# Tuning a nanobody against a GNAT family N-acetyltransferase

The target is a GNAT family N-acetyltransferase: MNFSSFPKIKTERLLLRKIEESDAPVILYLRSDETINQFIERPENRKTKTLEQALQFITDINQDFENNKSVTWGIVYNNQPELIGTICFWNFSDNHTIAEVGYGLSPEFQNKGIMTEVLQRIIDFGFNELKLAKIEAFTHTKNENSRKLLEKCGLQFIQDRKDDDNDSNVIYEILN

The starting binder is a 112-residue nanobody: EVQLVESGGGLVQAGGSLRLSCVASGITGGLNRVAWYRQPPGNERDWVATIVYEFADYADSVKGRFTVSRDNAKNTLYLQMNSLEPEDTATYYCWDNVHRIWGQGTLVTVSS

This is the structural model for those sequences.
């Protein structure tokens, strides 16, 4: 992927924007809350437990964007300042035709169709702007809400493939 | 209806202190995702301080001088501003992210 500037994306009611240092308290909340993260396992050195670690995470994702390794959006309502969630493309294949999508949404904003709206728009962006041939998603087998979201957005469960890093995960994909 | 009303602004000399209040009405569940922003004359609105549940954070320009706090029994967000400088002159707004509303603002003028 190759961008002259960070690719802001609008939907009907949402803006997907670059994550900034002022977002650190929300980033800390999204990455440390036990309920939000109940299906996500991170090694201790990748956990976000302090504001300093949240700022480092923001620095890291912005450096990864500059290095063409990922793109991470903060999700906000149009014309409002605070993040309500995140979504990213990362783990690109060597030829940049396959990417993994990851996402999270603050509980206060769930069950409003927000992540469906965002994921559908990001899939379109991945296929039409990034020219991806395939988008993959990894999620915990017991995360029913995430699995239903992926299916609703057209991703298909890949039964015979396993996540080498976490045997509790299942893999979904959608082809261009 | 949900409303936020700021107060406590005014004219203060450099080195002085002010305490701003933001009283929320019509809310349930407390002030858990709230922030202060400020708009200097002729400029865009800048972030000042945020509370997200148990976490608070500040813009670099105000760290060590400003303290954000809240009293959920009174549905009130506070900003204690110490060691004020002329560049702190702005209209200060509170923001509630859960209810997606801004206050009307309170003007702070710091004279040299």
């Amino acid at each position: 992927m190759n961008f002259s500037s960070f690719p802001k994306i609008k939907t009907e009611r949402l803006l997907l924007r670059k994550i900034e240092e002022s977002d650190a308290p929300v980033i800390l909340y999204l990455r440390s809350d036990e309920t939000i993260n109940q299906f996500i396992e991170r090694p201790e050195n990748r956990k976000t437990k302090t504001l300093e670690q949240a700022l480092q995470f923001i620095t890291d994702i912005n450096q990864d964007f500059e290095n063409n390794k990922s793109v991470t959006w903060g999700i906000v309502y149009n014309n409002q300042p605070e993040l309500i969630g995140t979504i990213c493309f990362w783990n690109f294949s060597d030829n940049h035709t396959i990417a993994e999508v990851g996402y999270g949404l603050s509980p206060e904003f769930q069950n409003k169709g927000i992540m469906t709206e965002v994921l559908q728009r990001i899939i379109d962006f991945g296929f039409n702007e990034l020219k991806l041939a395939k988008i993959e998603a990894f999620t915990h087998t017991k995360n029913e809400n995430s699995r239903k979201l992926l299916e609703k957005c057209g991703l298909q469960f890949i039964q015979d493939r396993k996540d080498d890093d976490n045997d509790s995960n299942v893999i979904y994909e959608i082809l261009n | 209806e949900v409303q936020l009303v700021e107060s406590g602004g005014g004219l203060v000399q450099a080195g002085g202190s002010l305490r701003l209040s933001c009283v929320a009405s019509g809310i349930t569940g407390g002030l858990n995702r709230v922030a202060w922003y400020r708009q200097p004359p002729g400029n865009e609105r800048d972030w000042v301080a945020t509370i997200v549940y148990e976490f608070a954070d500040y813009a670099d320009s105000v760290k060590g001088r400003f303290t954000v706090s809240r009293d959920n029994a009174k549905n009130t967000l506070y900003l204690q501003m110490n060691s004020l400088e002329p560049e702190d002159t702005a209209t200060y707004y509170c923001w509630d992210n859960v209810h997606r509303i801004w206050g009307q603002g309170t003007l702070v003028t710091v004279s040299s």

The site on the target has two parts. A helical patch presents Pro25, Val26, Leu28, Tyr29 and Leu51, a largely hydrophobic surface. Beside it lies a more polar region, with Tyr77 on a strand, one loop running from Gln80 to Leu83, and another carrying Ser106, Glu108 and Phe109. The nanobody lays CDR2 over the helical patch, while CDR1, CDR3 and some framework aromatics meet the loops.

Numbering is sequential along each chain and follows no antibody scheme. All structures and outcomes here are model predictions, not experimental results.

## CDR3 and the CDR2 aromatics

Round 1 is Arg100His in the binder's CDR3. The arginine lies against the target's Tyr77 and Gln80 and hydrogen bonds to Gln80. In this mutant, predicted target binding is greatly diminished. The model finds no reliable placement for it, so there are no new contacts to read. Possibly a short, rigid ring cannot reproduce the arginine's reach or its hydrogen bond.

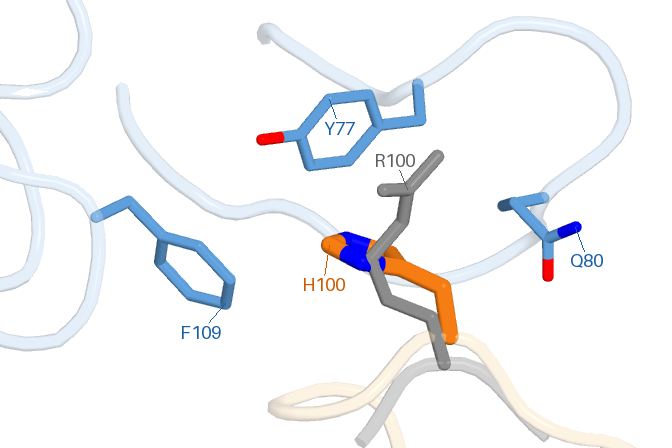
Arg100His near the target's Tyr77, Gln80 and Phe109, with the old side chain in gray, the new one in orange and target residues in blue. Only one of the repeated predictions is pictured each time, with dashes for its possible hydrogen bonds; the text follows the consensus of the predictions, so the two can differ.

Round 2 goes back to the starting design, whose CDR3 residue Asn97 rests against the target's Glu82. The binder is modified through Asn97His, and its predicted affinity falls sharply. The bound arrangement becomes uncertain, and one guess is that the ring is too bulky for a spot that holds a small amide.

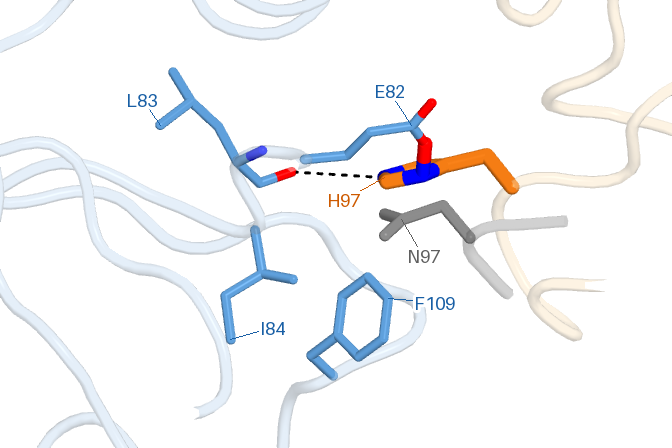
Asn97His with the target's Glu82, Leu83, Ile84 and Phe109.

Round 3 moves to CDR2, where the binder's Phe55 covers Leu28 and Tyr29 on the target helix. Scoring Phe55Gln suggests much poorer binding, and no dependable complex emerges. A flexible, polar glutamine is probably a poor substitute for a flat hydrophobic ring on this surface.

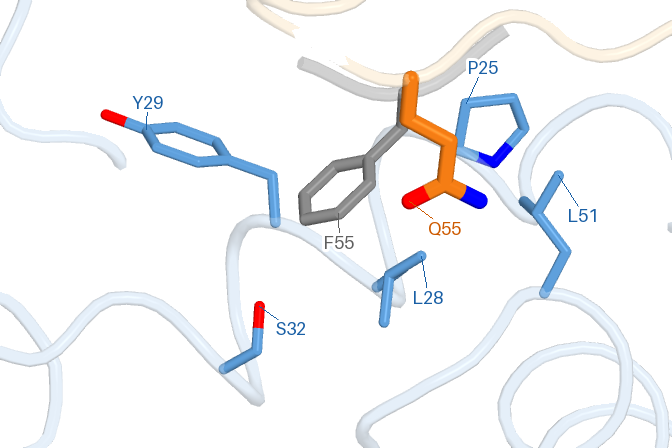
Phe55Gln overlaid on the earlier design's pose, with the target's Pro25, Leu28, Tyr29, Ser32 and Leu51.

Round 4 is Val98Trp in CDR3, where the valine only grazes the target's Glu108 and Phe109. This variant is predicted to be a far weaker binder than the best design so far. Its position on the target is unresolved, but the result suggests that a light contact need not mean room for an indole.

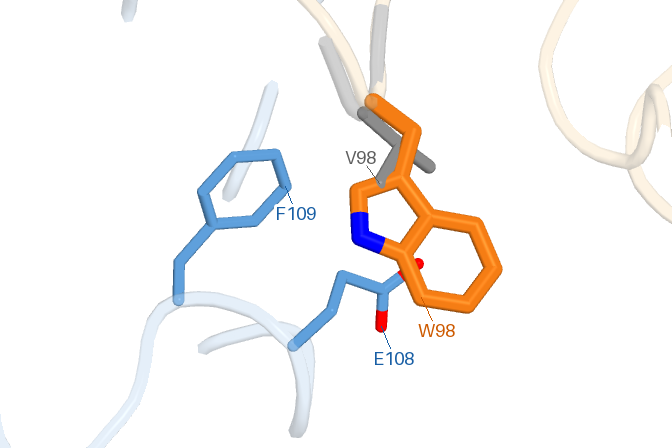
Val98Trp beside the target's Glu108 and Phe109.

Round 5 is Tyr53Asn in CDR2. The tyrosine spans both parts of the site, touching the target's Tyr29 and Glu108 and hydrogen bonding to the latter. The substitution severely compromises predicted affinity and leaves no trustworthy pose. Asparagine can donate a hydrogen bond, but it likely lacks the length and ring surface to bridge the two residues.

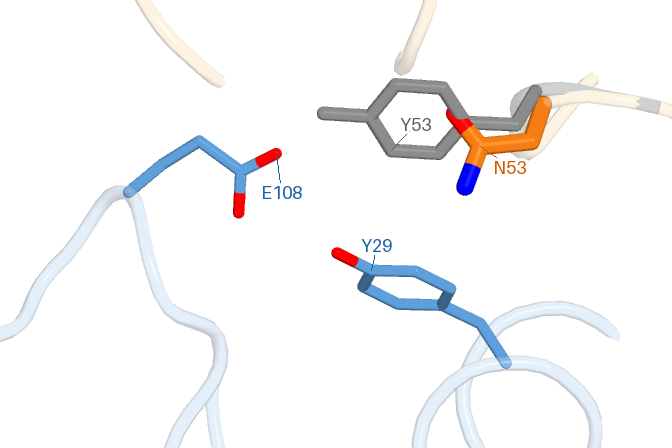
Tyr53Asn with the target's Tyr29 and Glu108.

## Around the target's Gln80 and Glu108

Round 6 is Arg100Ser, again replacing the CDR3 arginine that meets the target's Tyr77 and Gln80. The prediction is a poorer binder than the best design so far, which is still the starting sequence. Serine keeps a hydrogen bond to Gln80 but gives up the packing, and the binder's Arg33 loses its salt bridge to the target's Glu82. The surviving hydrogen bond may be why serine costs less than histidine.

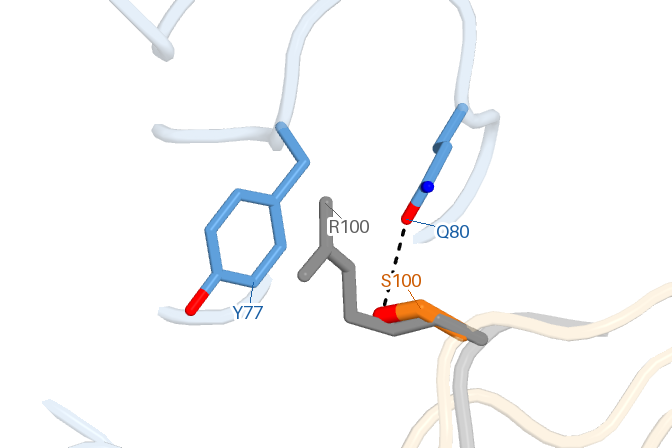
Arg100Ser beside the target's Tyr77 and Gln80.

Round 7 is Tyr53Trp, at the CDR2 position that bridges the target's Tyr29 and Glu108. In this mutant, modelled target binding is roughly preserved. Tryptophan lies against Tyr29 and hydrogen bonds to both residues, which suggests that an aromatic ring with a donor is what counts here. With no clear gain, the binder keeps its tyrosine.

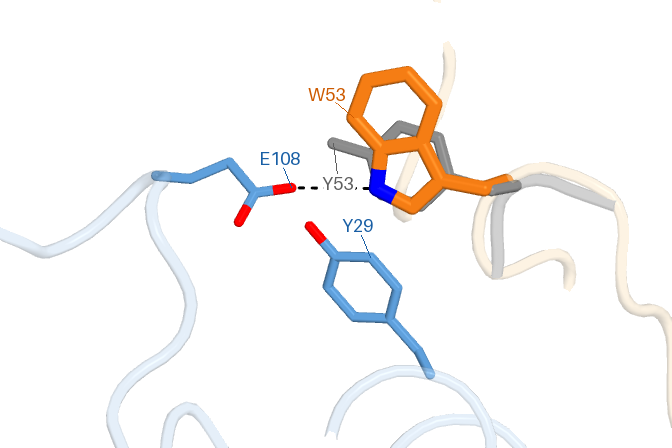
Tyr53Trp with the target's Tyr29 and Glu108.

Round 8 revisits the binder's Val98 and its glancing contact with the target's Glu108 and Phe109. Val98Ile is the substitution, and computed affinity rises. Isoleucine now sits firmly against Glu108. One extra carbon seems to close a gap without the bulk of tryptophan, and even a glutamate offers methylene groups to pack against. Val98Ile is carried forward.

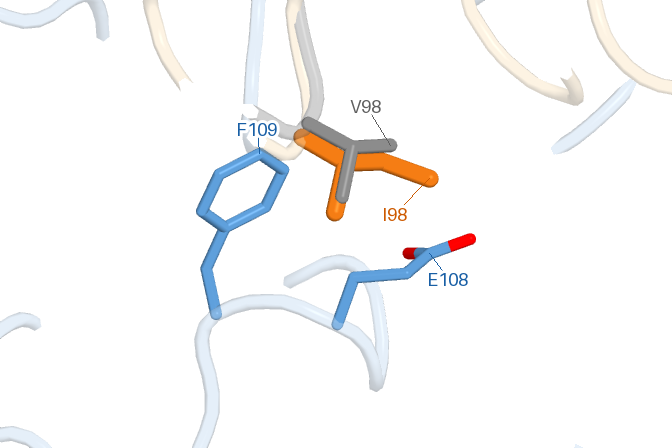
Val98Ile beside the target's Glu108 and Phe109.

Round 9 makes Tyr53Arg on this new background, replacing the ring that contacts the target's Tyr29 and Glu108. Scoring it suggests far poorer binding, and the model cannot settle on a complex. A positive charge near a glutamate looks attractive on paper, but it apparently does not make up for the aromatic ring.

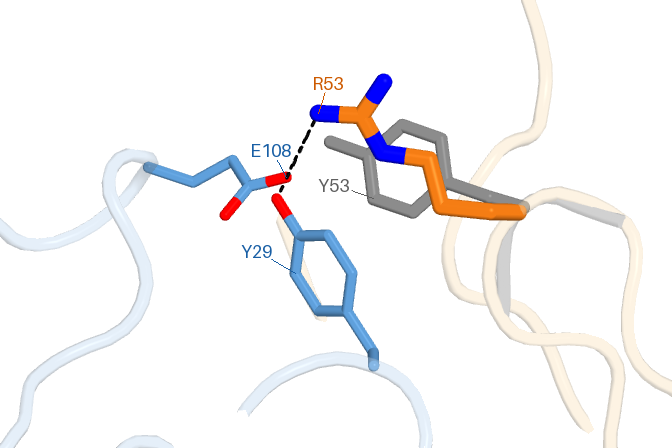
Tyr53Arg with the target's Tyr29 and Glu108.

## CDR1 and the flanking CDR contacts

Round 10 is Arg33Ile in CDR1. The arginine forms salt bridges with the target's Glu82 and Glu108, and hydrogen bonds to its Ser106 and the backbone of its Leu83. The variant is expected to be a much weaker binder than the best design so far. No convincing pose is found. Isoleucine gives up all those polar interactions and is probably too short to replace them with packing.

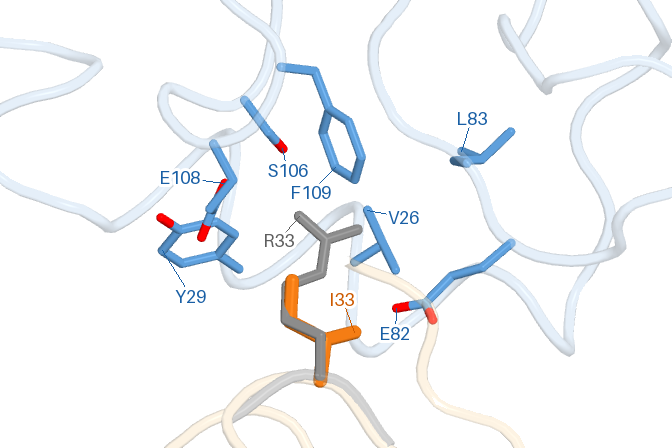
Arg33Ile overlaid on the earlier design's pose, with target residues including Glu82, Leu83, Ser106 and Glu108.

Round 11 is Ile98Gly, which removes the CDR3 side chain resting on the target's Glu108. The substitution heavily compromises modelled affinity, and the binder's placement becomes doubtful. Lost packing is a plausible cause, and glycine may also loosen a loop that carries several other contacts.

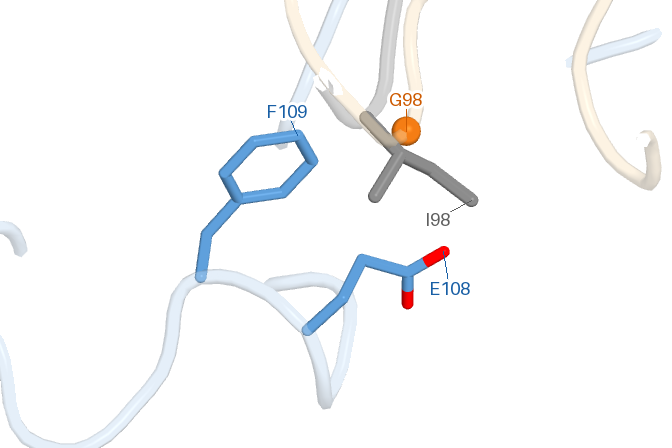
Ile98Gly beside the target's Glu108 and Phe109.

Round 12 is Asp57Glu in CDR2, where the aspartate lies against the target's Pro25 and Leu51. By prediction, this is likely a poorer binder than the best design so far. Glutamate touches the same residues, so the contacts do not explain the drop. A longer charged side chain may simply be harder to fit on this nonpolar surface.

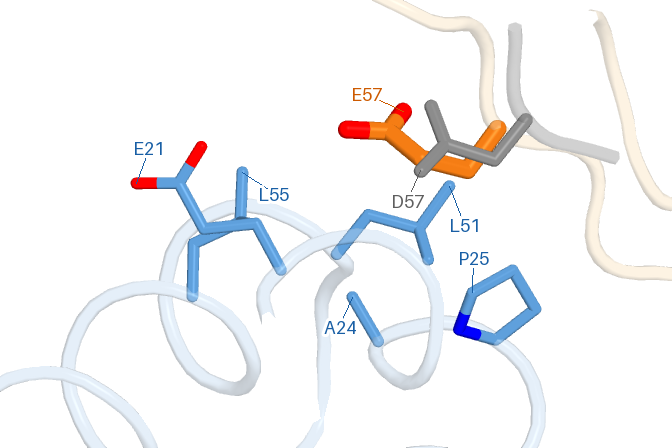
Asp57Glu with the target's Glu21, Ala24, Pro25, Leu51 and Leu55.

Round 13 returns to the binder's Arg33 and its polar network with the target's Glu82, Leu83, Ser106 and Glu108. The binder is modified through Arg33Trp, and its predicted affinity rises. The indole nestles against the target's Val26, Tyr29, Ser106, Glu108 and Phe109. Elsewhere, the binder's Tyr37 and Thr50 gain hydrogen bonds to the target's Glu82, and its Arg100 reaches the target's Phe109.

Salt bridges pay a price for shedding water, so a ring large enough to fill this partly hydrophobic space can plausibly outdo them, especially when Glu82 finds other partners. Arg33Trp joins Val98Ile in the best design so far.

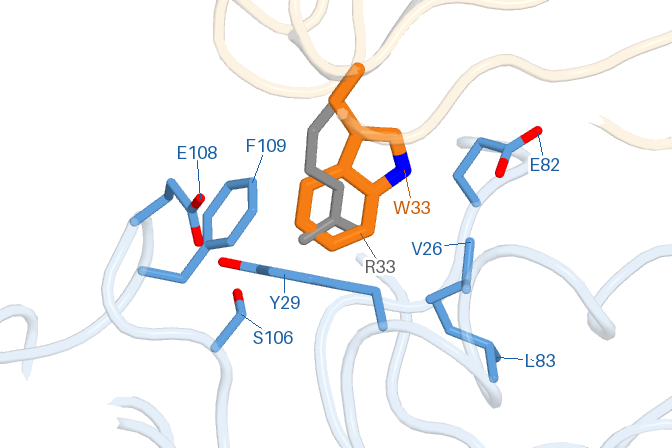
Arg33Trp among the target's Val26, Tyr29, Glu82, Leu83, Ser106, Glu108 and Phe109.

## The target's loop glutamates

Round 14 is Asn97Leu, replacing the CDR3 amide that touches the target's Glu82. Scoring it suggests much poorer binding, with no pose firm enough to interpret. Leucine is only somewhat larger than asparagine, so the trouble may include putting a purely nonpolar group beside a carboxylate.

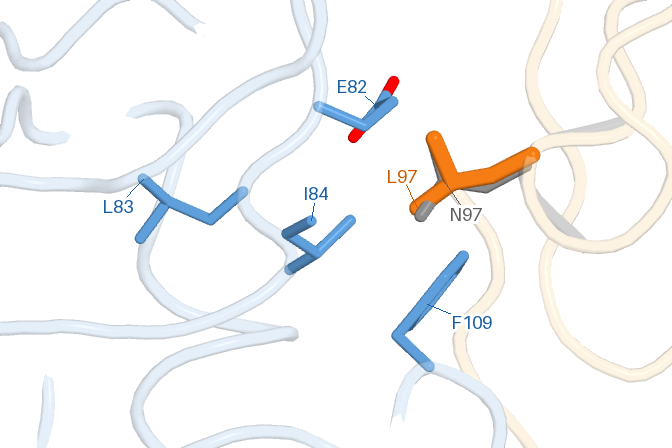
Asn97Leu with the target's Glu82, Leu83, Ile84 and Phe109.

Round 15 is Asn97Asp, at the same contact with the target's Glu82. This variant is computed to be a far weaker binder than the best design so far, and its complex is again uncertain. Aspartate has nearly the shape of asparagine, which points to repulsion from Glu82 or loss of the amide's hydrogen bond donor.

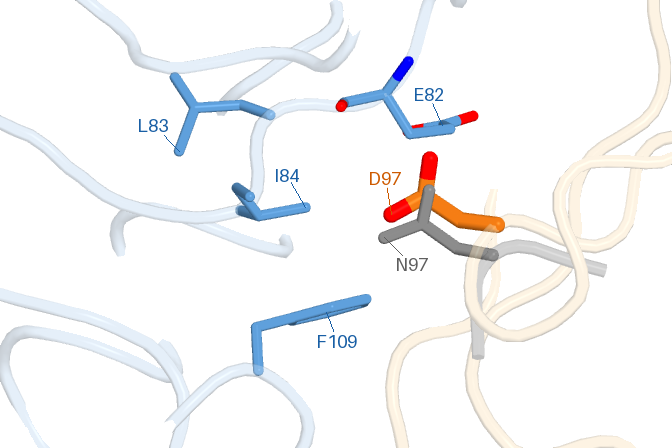
Asn97Asp near the target's Glu82, Leu83, Ile84 and Phe109.

Round 16 is Tyr53Glu, replacing the CDR2 ring that leans on the target's Tyr29 and hydrogen bonds to its Glu108. The substitution strongly compromises predicted affinity. The new glutamate still touches Tyr29 but puts a negative charge close to Glu108. Other contacts disappear too: binder Trp33 with target Glu108, binder Val52 with target Val26, and binder Arg100 with target Phe109. Repulsion, on top of the missing ring, likely unsettles the wider interface.

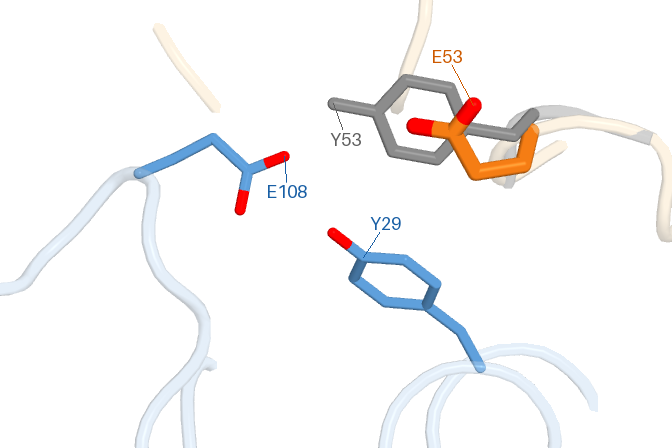
Tyr53Glu with the target's Tyr29 and Glu108.

## The helical patch at the target's Pro25

Round 17 is Asp57Gly, removing the CDR2 carboxylate that sits on the target's Pro25 and Leu51. The prediction is a far better binder than the best design so far. Glycine itself hardly meets either residue, but the binder's framework Trp47 now rests on Pro25, while its Val52 loses contact with the target's Val26. Taking away the side chain may spare the cost of burying a charge and let the helix settle against the framework. Asp57Gly is carried forward.

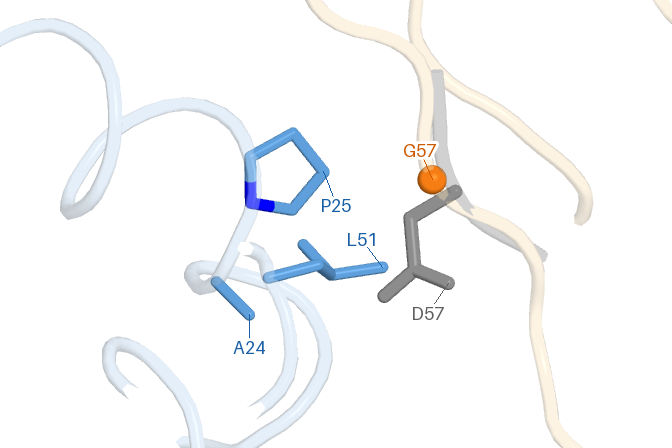
Asp57Gly beside the target's Ala24, Pro25 and Leu51.

Round 18 is Gly57Leu, at the glycine that just brushes the target's Pro25 and Leu51. In this mutant, expected target binding is greatly diminished. Leucine does contact the target's Ala24, Pro25 and Leu51, but the binder's Arg100 comes off the target's Phe109. A hydrophobic side chain should suit this surface chemically, so bulk is the likelier problem, perhaps by propping the two proteins apart. Glycine stays.

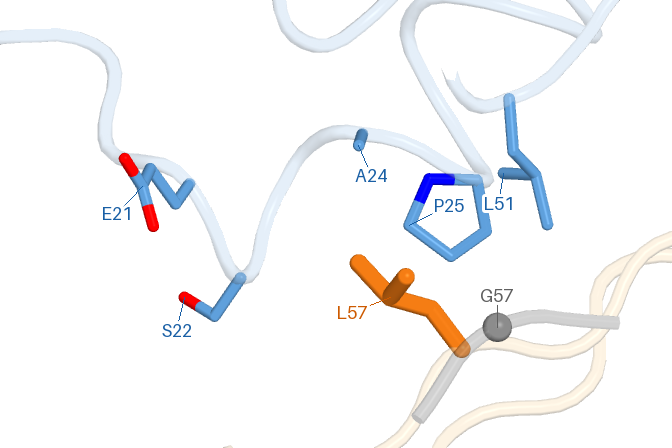
Gly57Leu with the target's Glu21, Ser22, Ala24, Pro25 and Leu51.

## The interface as a whole

The best design overall combines Arg33Trp, Asp57Gly and Val98Ile. It is predicted to bind far better than the starting nanobody, and its interface is modelled with confidence.

Its sequence is: EVQLVESGGGLVQAGGSLRLSCVASGITGGLNWVAWYRQPPGNERDWVATIVYEFAGYADSVKGRFTVSRDNAKNTLYLQMNSLEPEDTATYYCWDNIHRIWGQGTLVTVSS

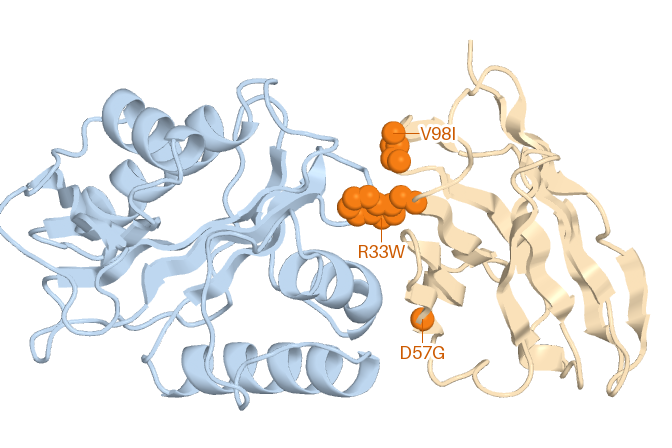
The whole final complex, with the target in pale blue, the binder in pale orange and the side chains that differ from the start as orange spheres.

The predictions favor a binder that surrounds the target's Tyr29 with aromatic rings. At binder position 33 that means tryptophan, which links the helical patch to the loop carrying the target's Glu108 and does better than arginine or isoleucine. Position 53 prefers a ring with a hydrogen bond donor, either tyrosine or tryptophan. Position 55 favors phenylalanine, although glutamine is the only alternative tried.

On the loop side, the predictions favor a small neutral amide at binder position 97, a medium aliphatic side chain at 98, and arginine at 100 to stretch across the target's Tyr77, Gln80 and Phe109. The binder's Trp33, Tyr37 and Thr50 hydrogen bond to the target's Glu82, and its Tyr37, Trp95 and Trp102 gather around the target's Pro81, though of these only position 33 is tested by substitution.

Opposite the target's Pro25, the modelled preference is for glycine at binder position 57, with the neighboring Trp47, Thr50 and Val52 doing the packing. The things to avoid are bulk at 57, either extreme of size at 98, a nonaromatic residue at 53, and acidic side chains facing the target's Glu82 or Glu108.